The target is a bacterial ATP-binding protein.

Target sequence: MQQGESLTLEFKSDAKCLPDCDLIAAVVSLANTNGGSLILGVEGSGEVTGLHRKHQSMQGLSAFIANKTTPPVFVEVIGHQLDDCTIAQIIVQKSRQLISTSEDLLQHRRFVVA

Starting nanobody, numbered sequentially along the chain: QVQLVESGGGLVQAGDSLTLSCAASGRSISTYAMGWFRQHPGKEREFVASILRNVDLAYYADSVKGRFTISRDDVKNMVYLQMNSLKPEDTAVYYCAAKRRVSFGTGAEDYDYWGQGTQVTVSS

Predicted structure:
Amino acid sequence: MQQGESLTLEFKSDAKCLPDCDLIAAVVSLANTNGGSLILGVEGSGEVTGLHRKHQSMQGLSAFIANKTTPPVFVEVIGHQLDDCTIAQIIVQKSRQLISTSEDLLQHRRFVVA
Amino acid sequence: QVQLVESGGGLVQAGDSLTLSCAASGRSISTYAMGWFRQHPGKEREFVASILRNVDLAYYADSVKGRFTISRDDVKNMVYLQMNSLKPEDTAVYYCAAKRRVSFGTGAEDYDYWGQGTQVTVSS
């Protein structure tokens, strides 16, 4: 039992290789609401379908998410091996600050600094 | 075939805690996703919590999040429901259930094996 963690699970299918932007949007949504876990490889219905073969490694995912969020969101990533597939749990703490994507910050800076 | 027997129900006061147990026999629960459901008087069974096999990853109904915790002990062939901060609206018969399919599905129709239930009554 994880003490002090939100018990909310948000499911995202990875059957068609979830795009990076959709992953970041889901993390930002959790961080800006109540926190929880983003579960990759589970359909909205709750069916376990597993990670896409291109997403079998979770190495670097935490750093990727931090680089794409402003202020950076630091997550914990846990892989779960089930019978014939793997799912990923991305644990997202609720943020005290409003989180946005780093791309929004970069676009704003272009208009201010030439 | 797995047989499921719930225990630990009873009469408690609002705000109290209670732990339900589900003893499984016949087969190891390690091959099943496990869940808890409850049935209020005159209502259909409703989903409370589920836990996947082989991992401690659990899913909860919104009405119990933060108050209830499902767990499993595959060595002892047991499933537990820790219920904290109980409310009168938690009064129900609680059922342990098992299914072979590894899913977080909340439908009672997806579960193949059921216990006979244990009554929990929460007085105000």

All structures and binding effects here are computed estimates that only experiments could confirm.

## Variant 1

Problem: The binder's F104, in CDR3, rests against target L9, F11, V42 and G46, and shares a backbone hydrogen bond with G46. What does F to Y at position 104 do?

Solution: It is expected to hurt badly, so the parent, meaning the best design so far, stays unchanged. No reliable binding pose emerges. Tyrosine adds only a hydroxyl, which suggests that this largely nonpolar patch lacks either room or a partner for it.

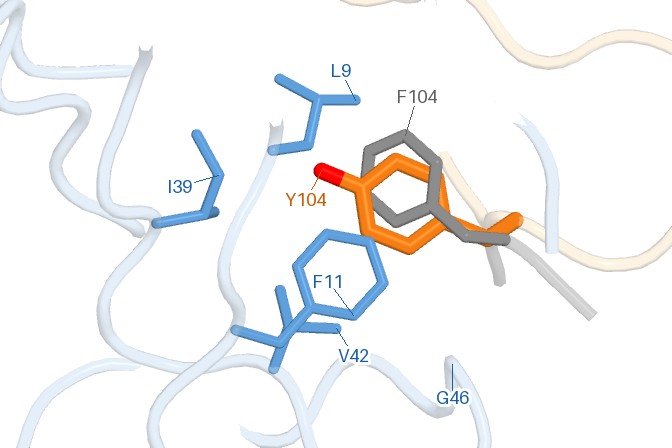
F to Y at position 104 near target L9, F11 and V42, with the old side chain gray, the new one orange and target residues blue. Throughout, dashed lines are the polar contacts of just the one model drawn; a bond that most other predictions lack is treated as absent in the text.

## Variant 2

Problem: The binder's V102, in CDR3, lies against target V48. How does V to N at position 102 fare?

Solution: The variant outperforms the parent in silico and replaces it. N102 only grazes target V48, L82 and D83, while binder Y60 and F104 lose their packing against target L7 and G46, respectively. These contacts do not explain the gain.

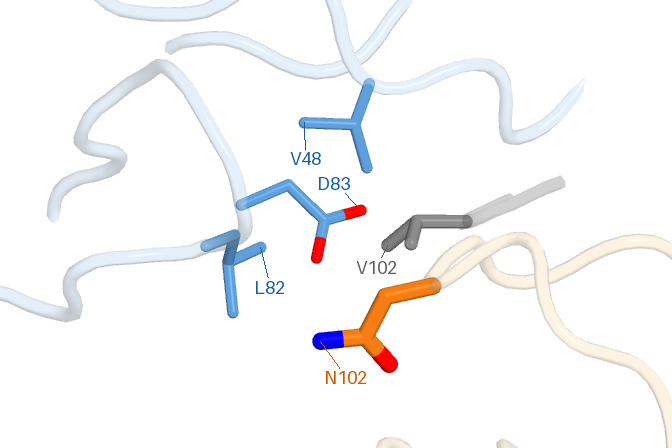
V to N at position 102, with target V48, L82 and D83.

## Variant 3

Problem: In CDR3, the binder's R101 forms a salt bridge with target E47. What follows from R to M at position 101?

Solution: The calculation strongly disfavors it, and the parent stays. The binder can no longer be placed with confidence. Methionine is long and flexible but uncharged, so the lost salt bridge is the likely cause.

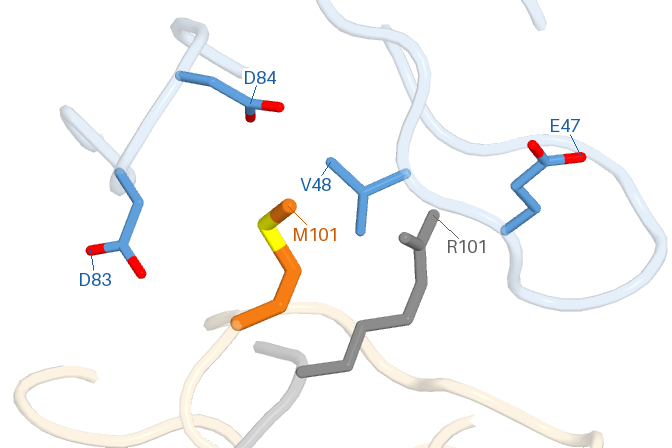
R to M at position 101, with target E47, V48 and D83.

## Variant 4

Problem: In CDR2, binder L52 brushes target L82, and binder R53 pairs with the charge of target D83. What happens with L to H at position 52 and R to Y at position 53?

Solution: The pair is computed to be highly unfavorable and is dropped. No dependable pose remains. Tyrosine cannot replace the salt bridge and histidine is more polar than leucine, so either could be responsible.

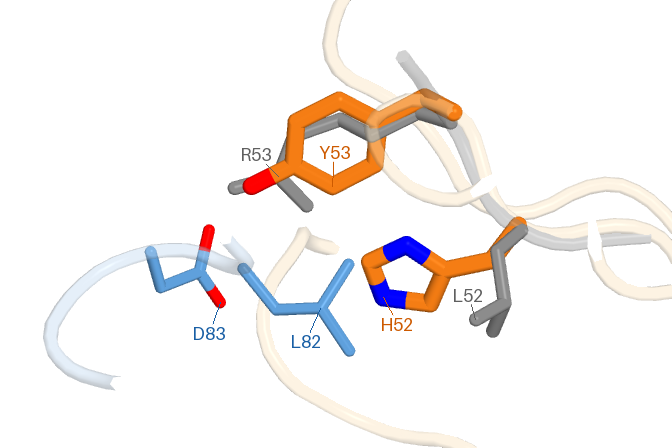
L to H at position 52 and R to Y at position 53, overlaid on the parent's pose beside target L82 and D83.

## Variant 5

Problem: Neither G105 nor D110 in the binder's CDR3 makes a lasting target contact. What comes of G to R at position 105 with D to E at position 110?

Solution: This combination is expected to help, and it becomes the parent. R105 lies along target G46 and E47, while E110 still has no steady partner. The new loop contact near an acidic residue could explain the gain, though the two mutations are not separated.

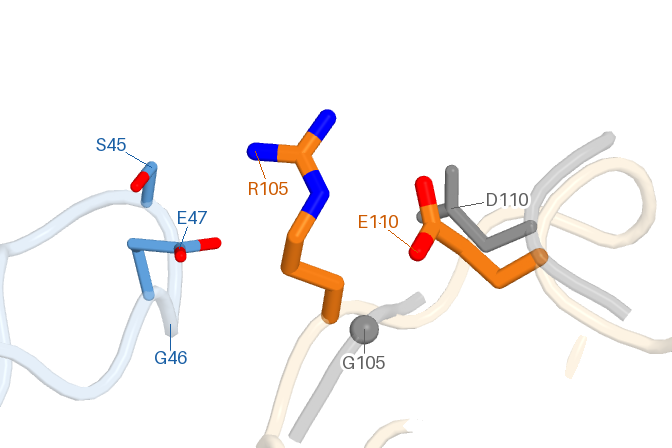
G to R at position 105 and D to E at position 110, with target S45, G46 and E47.

## Variant 6

Problem: The binder's CDR2 leucines L52 and L57 meet target L82 and H80, respectively. How do L to T at position 52 and L to Y at position 57 perform?

Solution: They underperform severely in silico and are not kept. The bound arrangement becomes uncertain. Threonine may offer too little nonpolar surface, or tyrosine may be too bulky beside target H80.

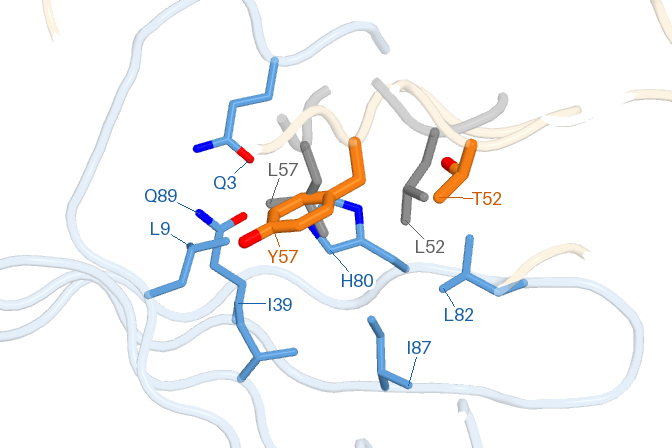
L to T at position 52 and L to Y at position 57, with target I39, H80 and L82.

## Variant 7

Problem: In CDR3, binder S103 skims target G46 and V48, while binder R105 rests on target G46 and E47. What is the effect of S to N at position 103 with R to I at position 105?

Solution: The calculation favors this variant, which becomes the parent. N103 lightly touches target G46, E47 and V48, and I105 keeps the contacts arginine makes. Position 105 apparently needs no positive charge, but neither mutation can be credited alone.

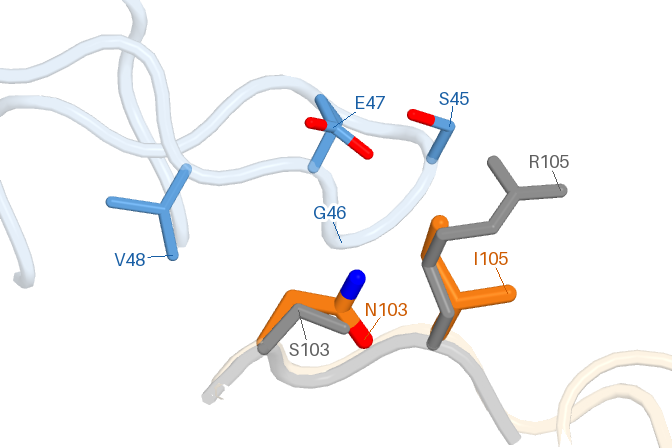
S to N at position 103 and R to I at position 105, with target G46, E47 and V48.

## Variant 8

Problem: The binder's N54, in CDR2, has no consistent contact with the target. Does N to D at position 54 matter?

Solution: It is computed to be about neutral, and the parent keeps N54. Aspartate also finds no steady partner, which probably explains why the added charge makes little difference.

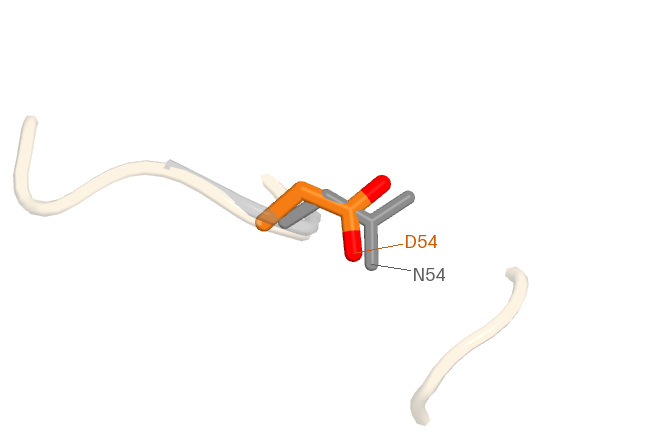
N to D at position 54, with no target residue near enough to draw.

## Variant 9

Problem: Binder L57 contacts target H80, and binder F104 covers target L9, F11, V42 and G46. What results from L to R at position 57 with F to I at position 104?

Solution: The mutations are expected to hurt greatly and are discarded. No convincing pose is found. One puts a charge at a packing position and the other removes a broad aromatic face, so both are plausible causes.

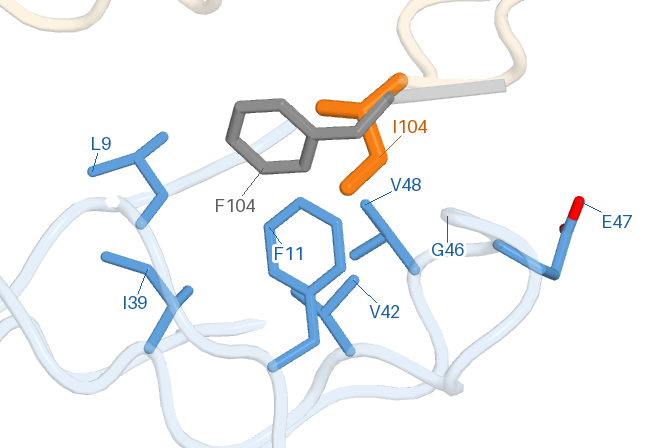
F to I at position 104, overlaid on the parent's pose among target L9, F11, V42 and G46.

## Variant 10

Problem: The binder's V55, in CDR2, sits against target H80 and L82, and its I105 against target G46 and E47. How do V to I at position 55 and I to R at position 105 compare with the parent?

Solution: They perform about equally in silico, so the parent stays. Both new side chains keep the same partners, although the binder's framework K65 loses contact with target L7. Both positions seem to have some latitude, unless opposing effects cancel.

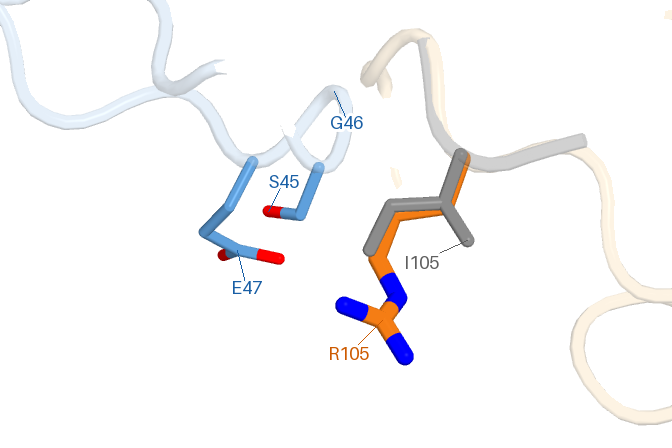
I to R at position 105, with target S45, G46 and E47.

## Variant 11

Problem: In CDR2, binder R53 makes its salt bridge to target D83, and binder Y59 leans on target L9 and F11. What do R to W at position 53 and Y to L at position 59 do?

Solution: Together they are heavily disfavored by the calculation, and neither is kept. The binder has no well-defined placement. Losing the charge pair, the aromatic packing or both could account for this.

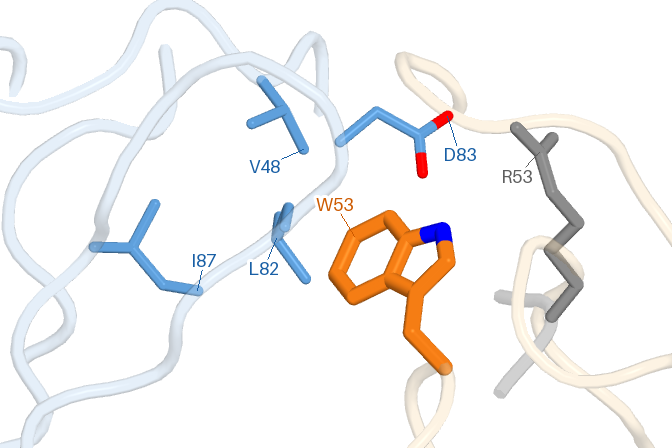
R to W at position 53, with target V48, L82 and D83.

## Variant 12

Problem: Binder N103 grazes target G46, E47 and V48, while binder I105 presses on target G46 and E47. What happens with N to Y at position 103 and I to V at position 105?

Solution: The variant underperforms by a wide margin in silico and is set aside. With no trustworthy pose, the cause is unclear. Position 105 accepts side chains as different as arginine and isoleucine, so the bulky tyrosine is the likelier culprit, though valine's shorter reach may contribute.

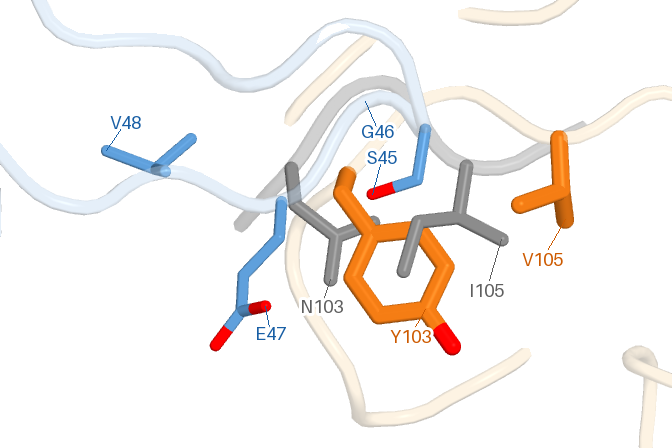
N to Y at position 103 and I to V at position 105, with target G46, E47 and V48.

## Variant 13

Problem: Binder L52 touches target L82, and binder L57 touches target H80. What is the result of L to W at position 52 with L to I at position 57?

Solution: It is computed to be very unfavorable, leaving the parent in place. No reliable complex is predicted. Isoleucine is the same size as leucine, whereas tryptophan is much larger, so crowding at position 52 is a reasonable guess.

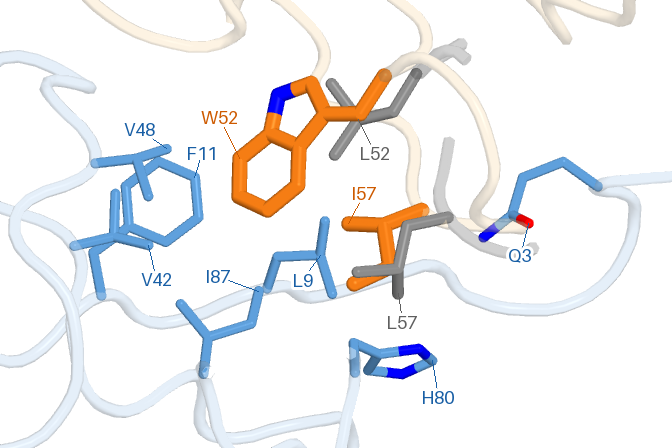
L to W at position 52 and L to I at position 57, with target L9, F11, V48 and H80.

## Variant 14

Problem: Binder L57 lies beside target H80, and binder I105 beside target G46 and E47. How does L to R at position 57 fare with I to R at position 105?

Solution: This pairing is expected to hurt sharply and is not carried forward. The pose is again unresolved. Since R105 is tolerated in variants 5 and 10, suspicion falls on R57, whose length and charge may not suit the surface around target H80.

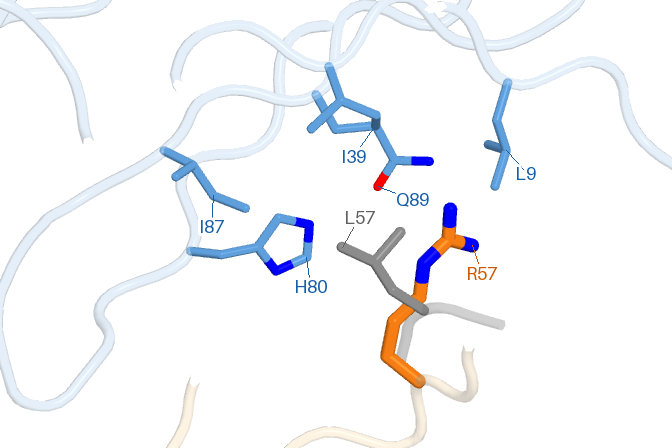
L to R at position 57, with target I39, H80 and I87.

## Variant 15

Problem: The binder's I105 contacts target loop residues G46 and E47. What does I to L at position 105 change?

Solution: The calculation shows no clear preference, and I105 stays. Leucine keeps both contacts and also reaches target S45. The loop seems to accept either shape, and the extra contact brings no evident benefit.

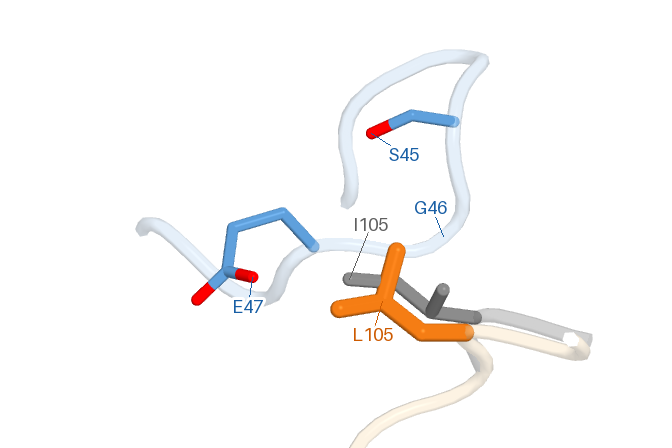
I to L at position 105, with target S45, G46 and E47.

## Variant 16

Problem: The binder's L57 rests against target H80. What does L to I at position 57 do by itself?

Solution: It roughly matches the parent in silico and is not adopted. I57 still meets target H80, binder N102 gains a backbone hydrogen bond to target D83, and binder F104 reaches target V48. A similar aliphatic side chain appears sufficient here, which points to W52 as the likely problem in variant 13.

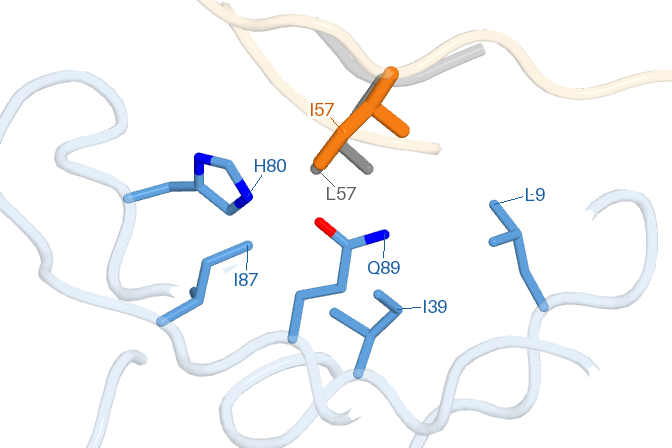
L to I at position 57, with target I39, H80 and I87.

## Variant 17

Problem: Binder L57 meets target H80, and binder Y59 lies over target L9 and F11. What follows from L to S at position 57 with Y to W at position 59?

Solution: The variant is strongly disfavored by the calculation and is dropped. It yields no credible pose. Serine may be too small and polar to replace leucine, or tryptophan may overfill the space tyrosine occupies.

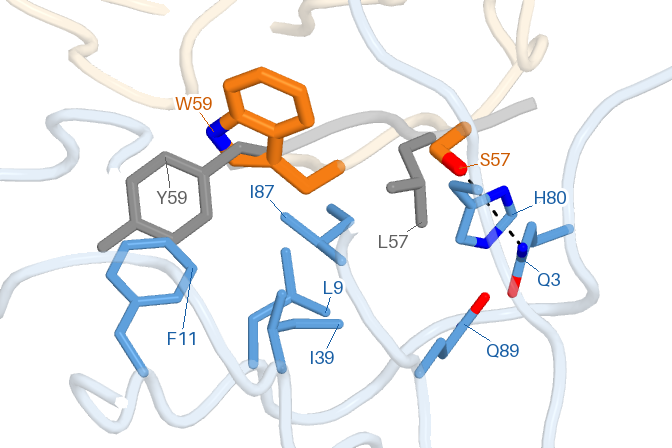
L to S at position 57 and Y to W at position 59, with target L9, F11 and H80.

## Variant 18

Problem: The binder's F104 nestles among target L9, F11, V42 and G46, with its backbone hydrogen bonded to G46. How does F to R at position 104 perform?

Solution: It is computed to be highly unfavorable, and F104 stays. No settled binding mode appears. Arginine probably brings a charge into a nonpolar site that cannot compensate for it, in keeping with the result for tyrosine.

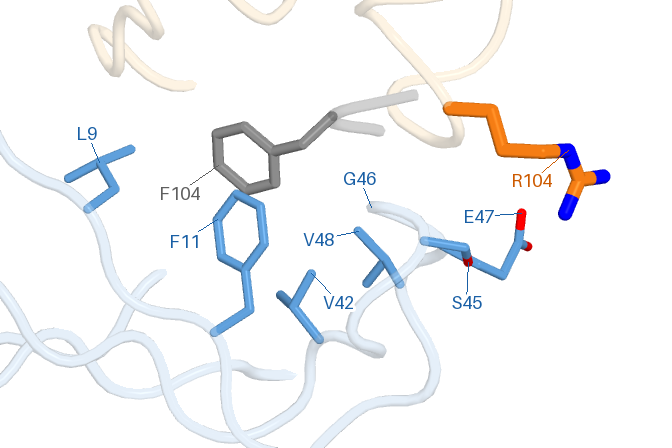
F to R at position 104, overlaid on the parent's pose among target L9, F11, V42 and G46.

## What the target wants

The best design is variant 7, which far outperforms the starting nanobody in silico and has a confidently predicted interface. It carries V to N at position 102, S to N at position 103, G to I at position 105 and D to E at position 110.

Final sequence: QVQLVESGGGLVQAGDSLTLSCAASGRSISTYAMGWFRQHPGKEREFVASILRNVDLAYYADSVKGRFTISRDDVKNMVYLQMNSLKPEDTAVYYCAAKRRNNFITGAEEYDYWGQGTQVTVSS

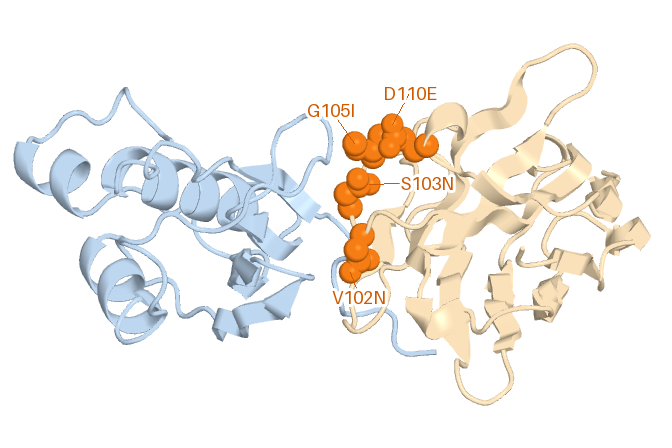
The final complex, with the target pale blue, the binder pale orange and side chains that differ from the start as orange spheres.

The predictions favor a binder that covers the target's nonpolar strand residues and pairs with its acidic loops. Binder F104 and Y59 cover target L9 and F11, with F104 also hydrogen bonded to the backbone of target G46. Medium-sized aliphatic side chains at binder positions 52, 55 and 57 meet target H80 and L82, and framework Y60 and K65 rest against target L7. Binder R101 and R53 form salt bridges with target E47 and D83, respectively. Single mutations support the need for F104 and R101, while the case for L52, R53 and Y59 rests on paired ones.

The computed gains all come from the binder's CDR3. Asparagine is favored over valine at position 102, for reasons the contacts leave open. Isoleucine, leucine or arginine at position 105 can lie along target G46 and E47. N103 and E110 appear in favored variants, but their own contributions are unknown.

The predictions argue against tyrosine or arginine at binder position 104 and against removing the charge at 101. Less directly, they disfavor aromatic residues at 52, 53 and 103, and charged, polar or aromatic replacements at 57.